The target is archease from a Candidatus Woesearchaeota archaeon.

Target sequence: MEKYRFFEHTADMKFQAYGKSLEEAFSNAALALTDVIVEVKEVEQIIKKEIIIESEDKKALLYDFLEKFLYFMDAEHFVISKIISLNIEKGKKFRLTANVSGNVGLDKYSFKRHVKAVTYNDMIIDEKPENVMIQVVLDL

Starting minibinder: NYEELDELLDEVTEEFEEEYEREENFDLEAFIREQLREIGLLDEEEIEEVLESFEEHFETVREKKIPEIRRMLQLRVARMIVREVYRRLANQ

Predicted complex (target, then binder):
């Protein structure tokens, strides 16, 4: 007979990322996510990757974009250092194309926190001319 | 509705954690099949087509030898597949 049981409770992390364009704000959101997990400024620019994502709307695009970096860390030990370029265009769906640089060997860098998932909770994309703000809540 | 999706993904996570601890030989694809059946929007042929389209992800999971890394990646892949299917069907 079980005497007692603990249930994991996930802490949340909220951040806001800013830019003069949607592309810049998305780029800064990716850097913010990485900086939650490691010291992003320590990450060397050794390896380049191209990312192509299509999603139904801008929130889904942001979610899928940020989740891609969590996948890269888990699957390939890859950590970004910089967003070299990022373009978002609207066709039938939104299409994001990014070129990023970083390095393999996540364990080389100062670990801060684990991120379990990106969430849609309190997600905001506020697009004003020359003043875009993105808010994301992460499940830690 | 994104609130519903977040709730669905939280349920996937909870069920994953319970089944992963219970089963000595956790089967990720079987788990995902069950989750997709519970959504009830796909028949068995469609479910298999979805799983086939993510074969590269399943291969990546199988390559991981460190148990905690493999566990985290399994959960991430399960959430990814369920999320993708839900969003496609909710837009139909």
């Amino acid at each position: 007979m079980e005497k007692y049981r603990f249930f994991e409770h996930t802490a949340d992390m909220k951040f806001q990322a800013y830019g003069k364009s949607l592309e810049e704000a998305f780029s800064n959101a990716a850097l913010a996510l990485t900086d939650v997990i490691v010291e992003v400024k320590e990450v060397e620019q050794i390896i380049k990757k191209e990312i192509i994502i299509e999603s139904e709307d801008k929130k889904a695009l942001l979610y899928d974009f940020l989740e891609k970096f969590l996948y890269f860390m888990d699957a390939e030990h890859f950590v970004i250092s910089k967003i070299i370029s990022l373009n978002i265009e609207k066709g039938k769906k939104f299409r994001l194309t990014a070129n990023v640089s970083g390095n393999v060997g996540l364990d080389k860098y100062s670990f801060k926190r684990h991120v379990k998932a990106v969430t849609y909770n309190d997600m905001i994309i506020d697009e004003k001319p020359e003043n875009v703000m993105i808010q994301v809540v992460l499940d830690l | 509705n994104y609130e519903e999706l977040d709730e669905l993904l939280d349920e996937v996570t909870e069920e994953f954690e319970e089944e992963y601890e219970r089963e000595e030989n956790f089967d990720l694809e079987a788990f995902i099949r069950e989750q997709l059946r519970e959504i009830g929007l796909l028949d068995e042929e469609e479910i298999e087509e979805v799983l086939e389209s993510f074969e590269e992800h399943f291969e990546t999971v199988r390559e991981k030898k460190i148990p905690e890394i493999r566990r985290m990646l399994q959960l991430r892949v399960a959430r990814m597949i369920v999320r993708e299917v839900y969003r496609r069907l909710a837009n139909q």

Every structure and binding outcome here comes from computation, with no experimental measurement behind it.

## Step 1: K64M

Binder Lys64, in a loop, rests against target Ala75 and hydrogen-bonds to its backbone. The K64M variant is predicted to bind better than the starting design and becomes the working design.

Met64 packs on target His77 instead, while binder Ile66 and Ile69 pick up target Leu106 and Asp74, respectively. An uncharged side chain may help this loop settle against the target.

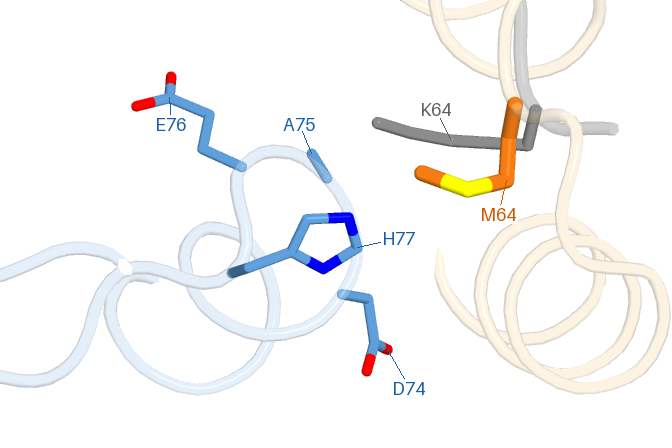
K64M is shown with the old side chain gray, the new one orange, and target Asp74, Ala75, Glu76 and His77 blue. Each close-up shows one of several predicted models, with close polar atoms joined by dashes; the text goes by what most predictions agree on, which may be fewer bonds.

## Step 2: R76N

Binder Arg76, in helix 4, forms salt bridges with target Glu67 and Asp74, packs on Leu70 and Tyr71, and hydrogen-bonds to the backbone of Val115 and Lys116. Swapped into the working design, R76N severely impairs predicted binding and is dropped.

Asn76 keeps only target Tyr71. It probably lacks both the reach and the charge to serve the acids and the backbone together.

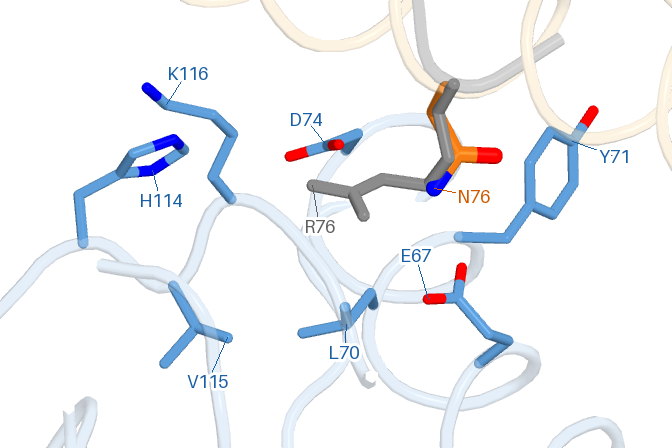
R76N is shown with target Glu67, Leu70, Tyr71, Asp74, Val115 and Lys116.

## Step 3: V77R

Binder Val77, also in helix 4, only grazes target Tyr71. V77R likely makes a far looser binder, so valine stays.

No reliable bound structure emerges, leaving the cause open. A long, charged side chain may not fit where a compact hydrophobic one sits.

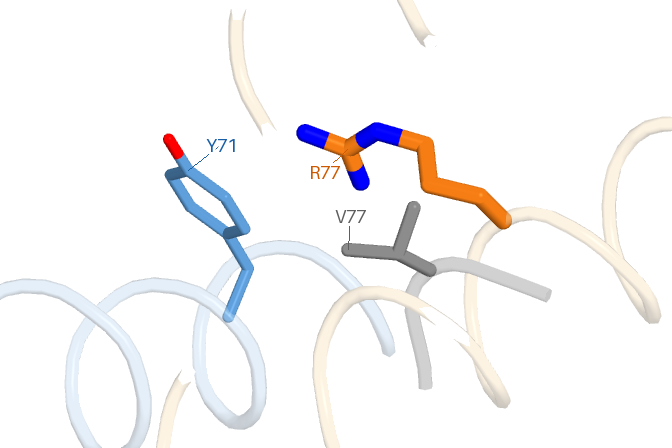
V77R is shown beside target Tyr71.

## Step 4: R87M

Binder Arg87, late in helix 4, pairs with target Glu56 and Asp64 and hydrogen-bonds to Tyr120. Following R87M, the binder is expected to bind about as tightly as the working design, which remains unchanged.

Met87 merely brushes target Ala60, but binder Arg83 gains a hydrogen bond to target Tyr120. That may offer some compensation, or the lost salt bridges may contribute little.

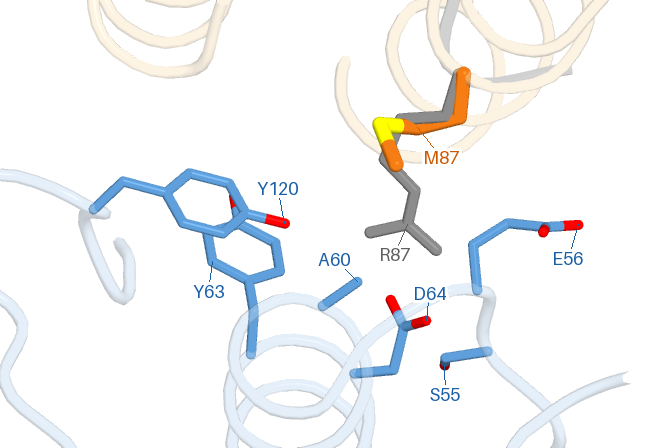
R87M is shown with target Glu56, Ala60, Asp64 and Tyr120.

## Step 5: M80K

Binder Met80, midway along helix 4, packs on target Tyr71. With M80K introduced, computed affinity rises, and the substitution joins the working design.

Lys80 has no persistent partner. Binder Ile69 also loses target His77, and binder Arg76 loses target Glu67 and Tyr71, so the contacts do not explain the gain. Added positive charge near an acidic surface is one possibility.

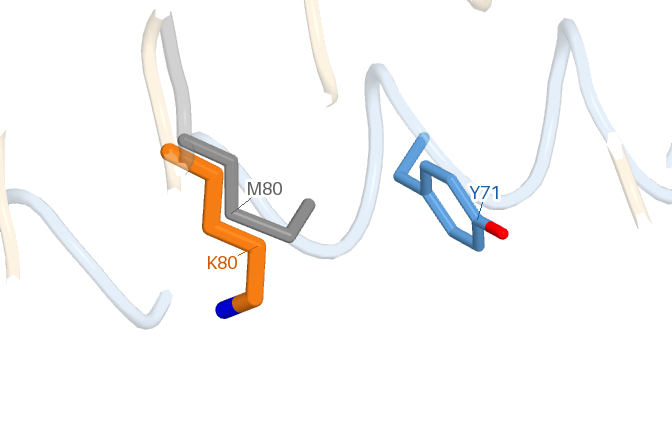
M80K is shown beside target Tyr71.

## Step 6: R76M

Binder Arg76 now touches target Leu70, forms a salt bridge with Asp74 and bonds to the backbone of Val115 and Lys116. The R76M variant looks far worse than the working design in the prediction and is discarded.

Its placement on the target is uncertain. Methionine offers length but neither charge nor hydrogen-bond donors, suggesting that arginine's guanidinium group matters here.

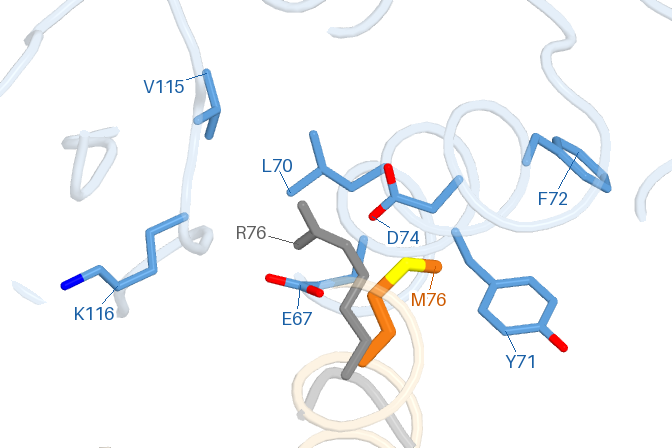
R76M, laid onto the earlier design's pose, is shown with target Glu67, Leu70, Asp74, Val115 and Lys116.

## Step 7: H57Q

Binder His57, in helix 3, lies against target Tyr71. The H57Q change impairs modelled binding, and histidine is retained.

Gln57 hardly reaches the tyrosine. A flat ring probably packs against this aromatic side chain better than a flexible amide does.

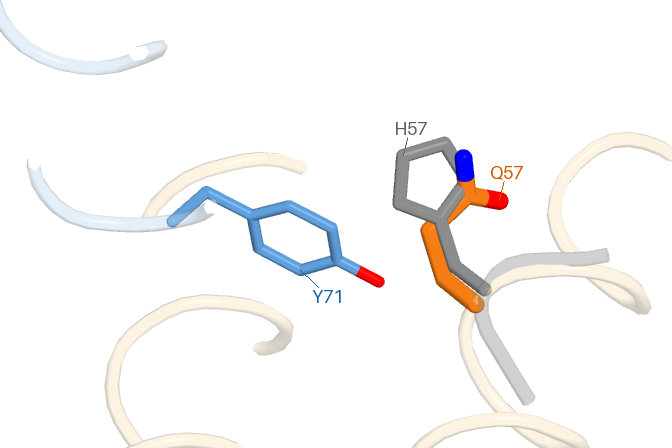
H57Q is shown beside target Tyr71.

## Step 8: L5R

Binder Leu5, in helix 1, packs on target Tyr120. L5R is predicted to loosen binding and is not carried forward.

Arg5 keeps that packing and adds a hydrogen bond to target Tyr120 and a salt bridge with Glu56. These gains do not account for the result, though partly burying a charge could cost more than they return.

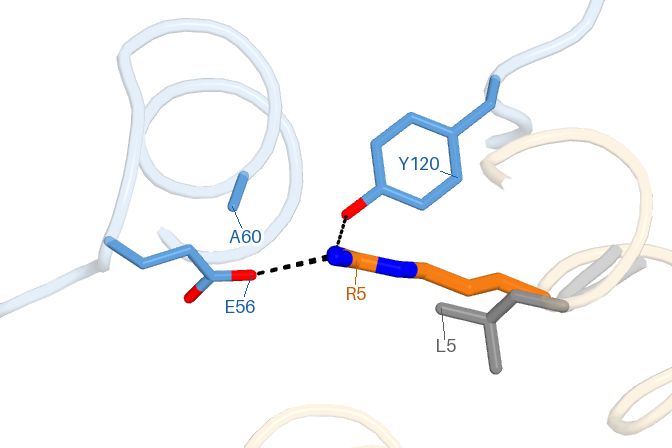
L5R is shown with target Glu56, Ala60 and Tyr120.

## Step 9: R76M and R83L

Binder Arg76 holds target Leu70, Asp74 and the Val115–Lys116 backbone, while binder Arg83, two turns along, packs on target Tyr63 and pairs with Asp64. Following R76M and R83L, the binder is expected to bind much less tightly, and neither is kept.

The complex cannot be modelled with confidence. R76M alone already does comparable damage, so the effect of R83L remains unknown.

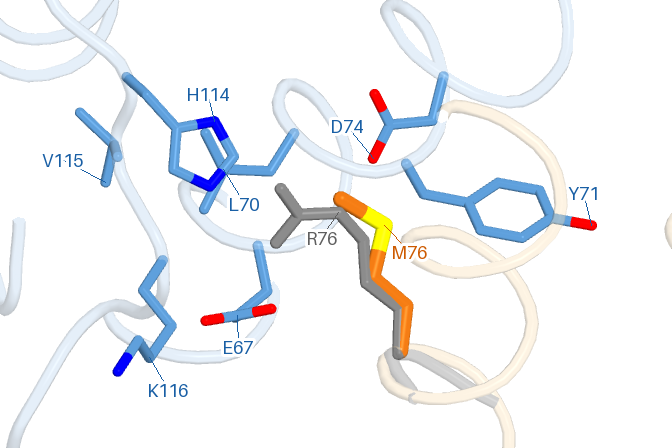
R76M, laid onto the earlier design's pose, is shown with target Glu67, Leu70, Asp74, Val115 and Lys116.

## Step 10: R87F

Binder Arg87 bridges target Glu56 and Asp64 and hydrogen-bonds to Tyr120. With R87F introduced, predicted affinity falls, so arginine stays.

Phe87 only skims target Glu56, Ala60 and Tyr120. Since methionine is tolerated without the salt bridges, the rigid ring is a likelier problem than the missing charge.

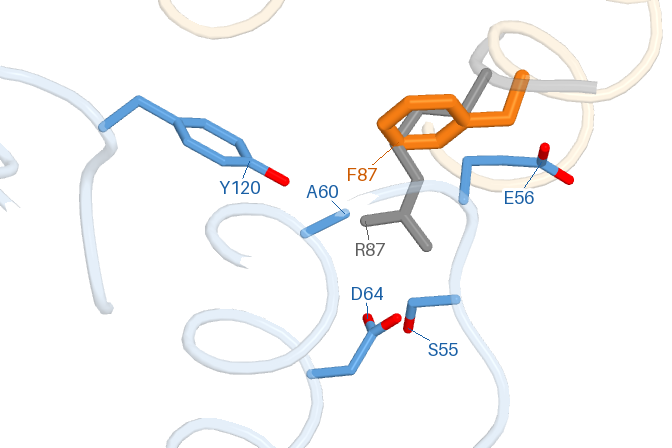
R87F is shown with target Glu56, Ala60, Asp64 and Tyr120.

## Step 11: F58L and M72R

Binder Phe58, in helix 3, has no lasting target contact, and binder Met72, in helix 4, packs on target His114. The variant with F58L and M72R is modelled as a better binder, and both substitutions enter the working design.

Leu58 still has no regular partner. Arg72 keeps target His114 and adds packing and a salt bridge with Asp74, although binder Leu5 loses its hold on target Tyr120. The new charge pairing is a plausible benefit, but neither substitution is tested alone.

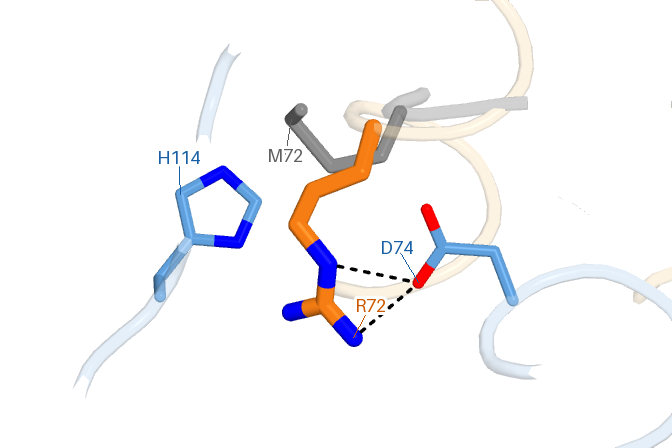
M72R is shown with target Asp74 and His114.

## Step 12: L73F

Binder Leu73, in helix 4, nestles against target Tyr71, Asp74 and Ala75. Swapped into the working design, L73F sharply impairs computed binding and is set aside.

Phe73 touches the same residues, but binder Met64 loses target His77 and binder Arg76 loses its bond to the target Val115 backbone. The site seems sensitive to shape, with the ring perhaps displacing neighboring contacts.

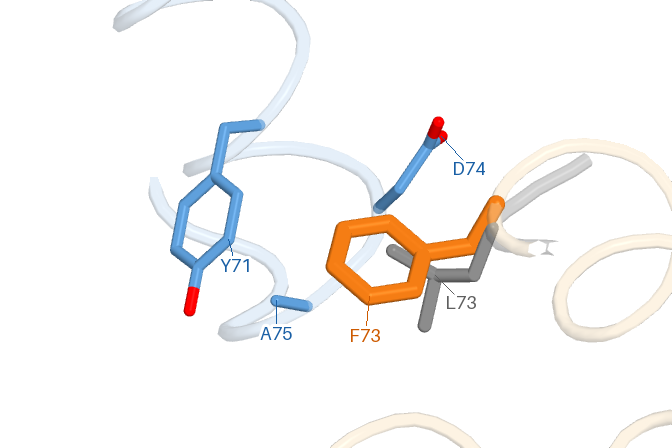
L73F is shown with target Tyr71, Asp74 and Ala75.

## Step 13: L73M and R87Y

Binder Leu73 packs on target Tyr71, Asp74 and Ala75, and binder Arg87 pairs with target Glu56 and Asp64. Together, L73M and R87Y likely make a much looser binder, and both are dropped.

Met73 retains leucine's partners, but binder Met64 again loses target His77. Tyr87 trades the salt bridges for packing on target Ala60 and a hydrogen bond to Tyr120. Either substitution could be responsible, since both positions tolerate phenylalanine poorly and may be particular about shape.

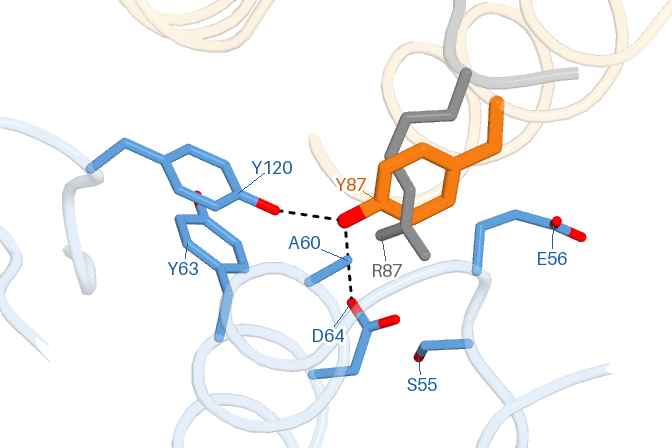
R87Y is shown with target Glu56, Ala60, Asp64 and Tyr120.

## Step 14: R76G

In the current working design, binder Arg76 engages target Glu67, Asp74, Leu70, Tyr71 and the Val115–Lys116 backbone. Following R76G, binding is expected to be far weaker, and arginine is retained.

Gly76 holds none of these partners. As with asparagine and methionine, losing the long, charged hydrogen-bond donor is the likely cause, and glycine may also destabilize the helix.

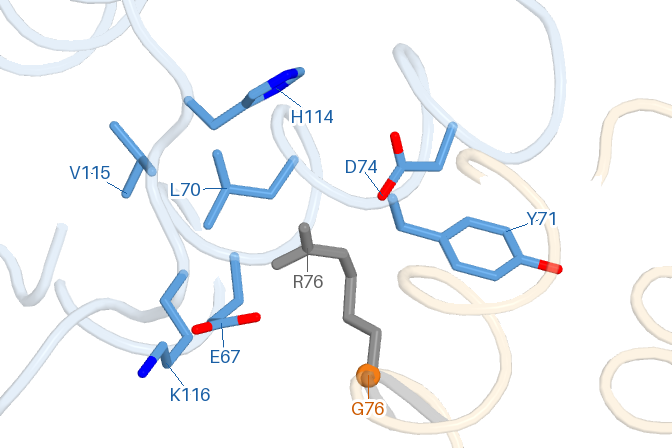
R76G is shown with target Glu67, Leu70, Tyr71, Asp74, Val115 and Lys116.

## Step 15: Y2V

Binder Tyr2, at the start of helix 1, packs on target Asp57 and Tyr120 and hydrogen-bonds to Asp57. With Y2V introduced, predicted affinity holds about steady, and the working design keeps tyrosine.

Val2 touches only target Tyr120, while binder Arg83 gains a hydrogen bond to that residue. The link to target Asp57 appears dispensable.

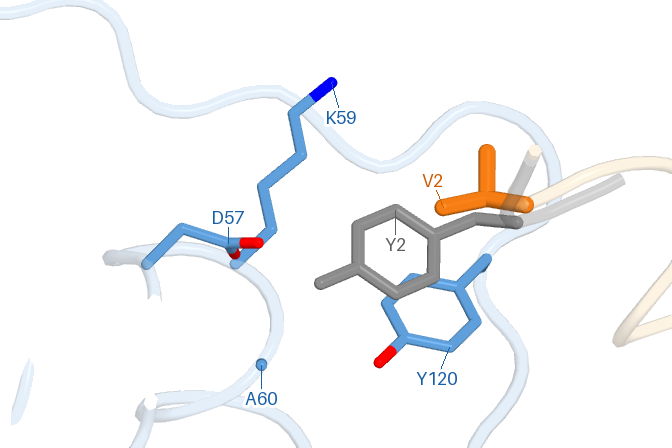
Y2V is shown with target Asp57, Lys59, Ala60 and Tyr120.

## Step 16: R72H and L73V

Binder Arg72 packs on target His114 and pairs with Asp74, and binder Leu73 sits against target Tyr71, Asp74 and Ala75. The variant with R72H and L73V looks like a much worse binder in the model and is not kept.

His72 still touches target Asp74 but loses the salt bridge and His114. Val73 keeps leucine's partners, yet binder Glu17, Met64 and Ile66 all lose target contacts. Lost charge and altered packing could each contribute, and this pairing cannot separate them.

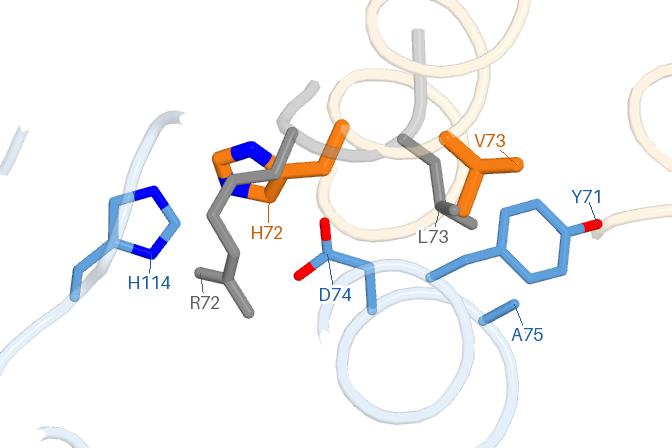
R72H and L73V are shown with target Tyr71, Asp74, Ala75 and His114.

## The final design

The best design comes from step 11 and carries F58L, K64M, M72R and M80K. It is predicted to bind far better than the starting design, with a confidently modelled interface.

Final sequence: NYEELDELLDEVTEEFEEEYEREENFDLEAFIREQLREIGLLDEEEIEEVLESFEEHLETVREMKIPEIRRRLQLRVARKIVREVYRRLANQ

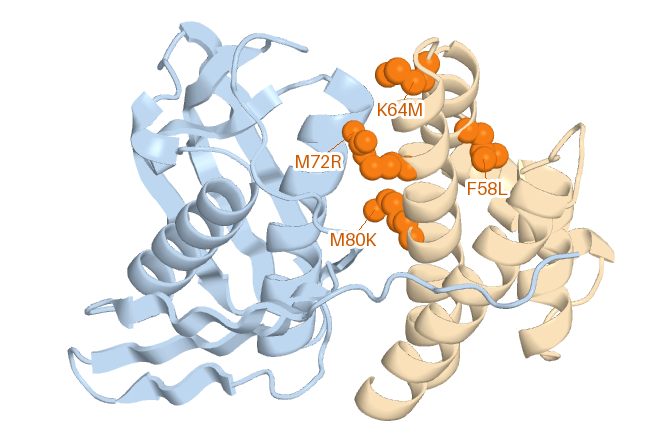
The final complex shows the target in pale blue, the binder in pale orange, and the side chains that differ from the start as orange spheres.

## What this target wants

The predictions favor a binder whose helix 4 presents arginines to the target's acidic residues. Binder Arg76 is the clearest requirement, joining target Glu67 and Asp74 to the Val115–Lys116 backbone, and every replacement tried fares far worse. Binder Arg72 with target Asp74 and Arg83 with target Asp64 extend the pattern, although their individual contributions are untested.

Around target Tyr71, the models prefer leucine at binder position 73, histidine at 57 and compact valine at 77. They also favor methionine over lysine at binder position 64, beside target His77, and lysine over methionine at 80. Binder position 87 accepts flexible arginine or methionine, and position 2 accepts tyrosine or valine.

The predictions argue against aromatic rings at binder positions 73 and 87 and against arginine at 5 and 77, so positive charge appears to help only where it fits.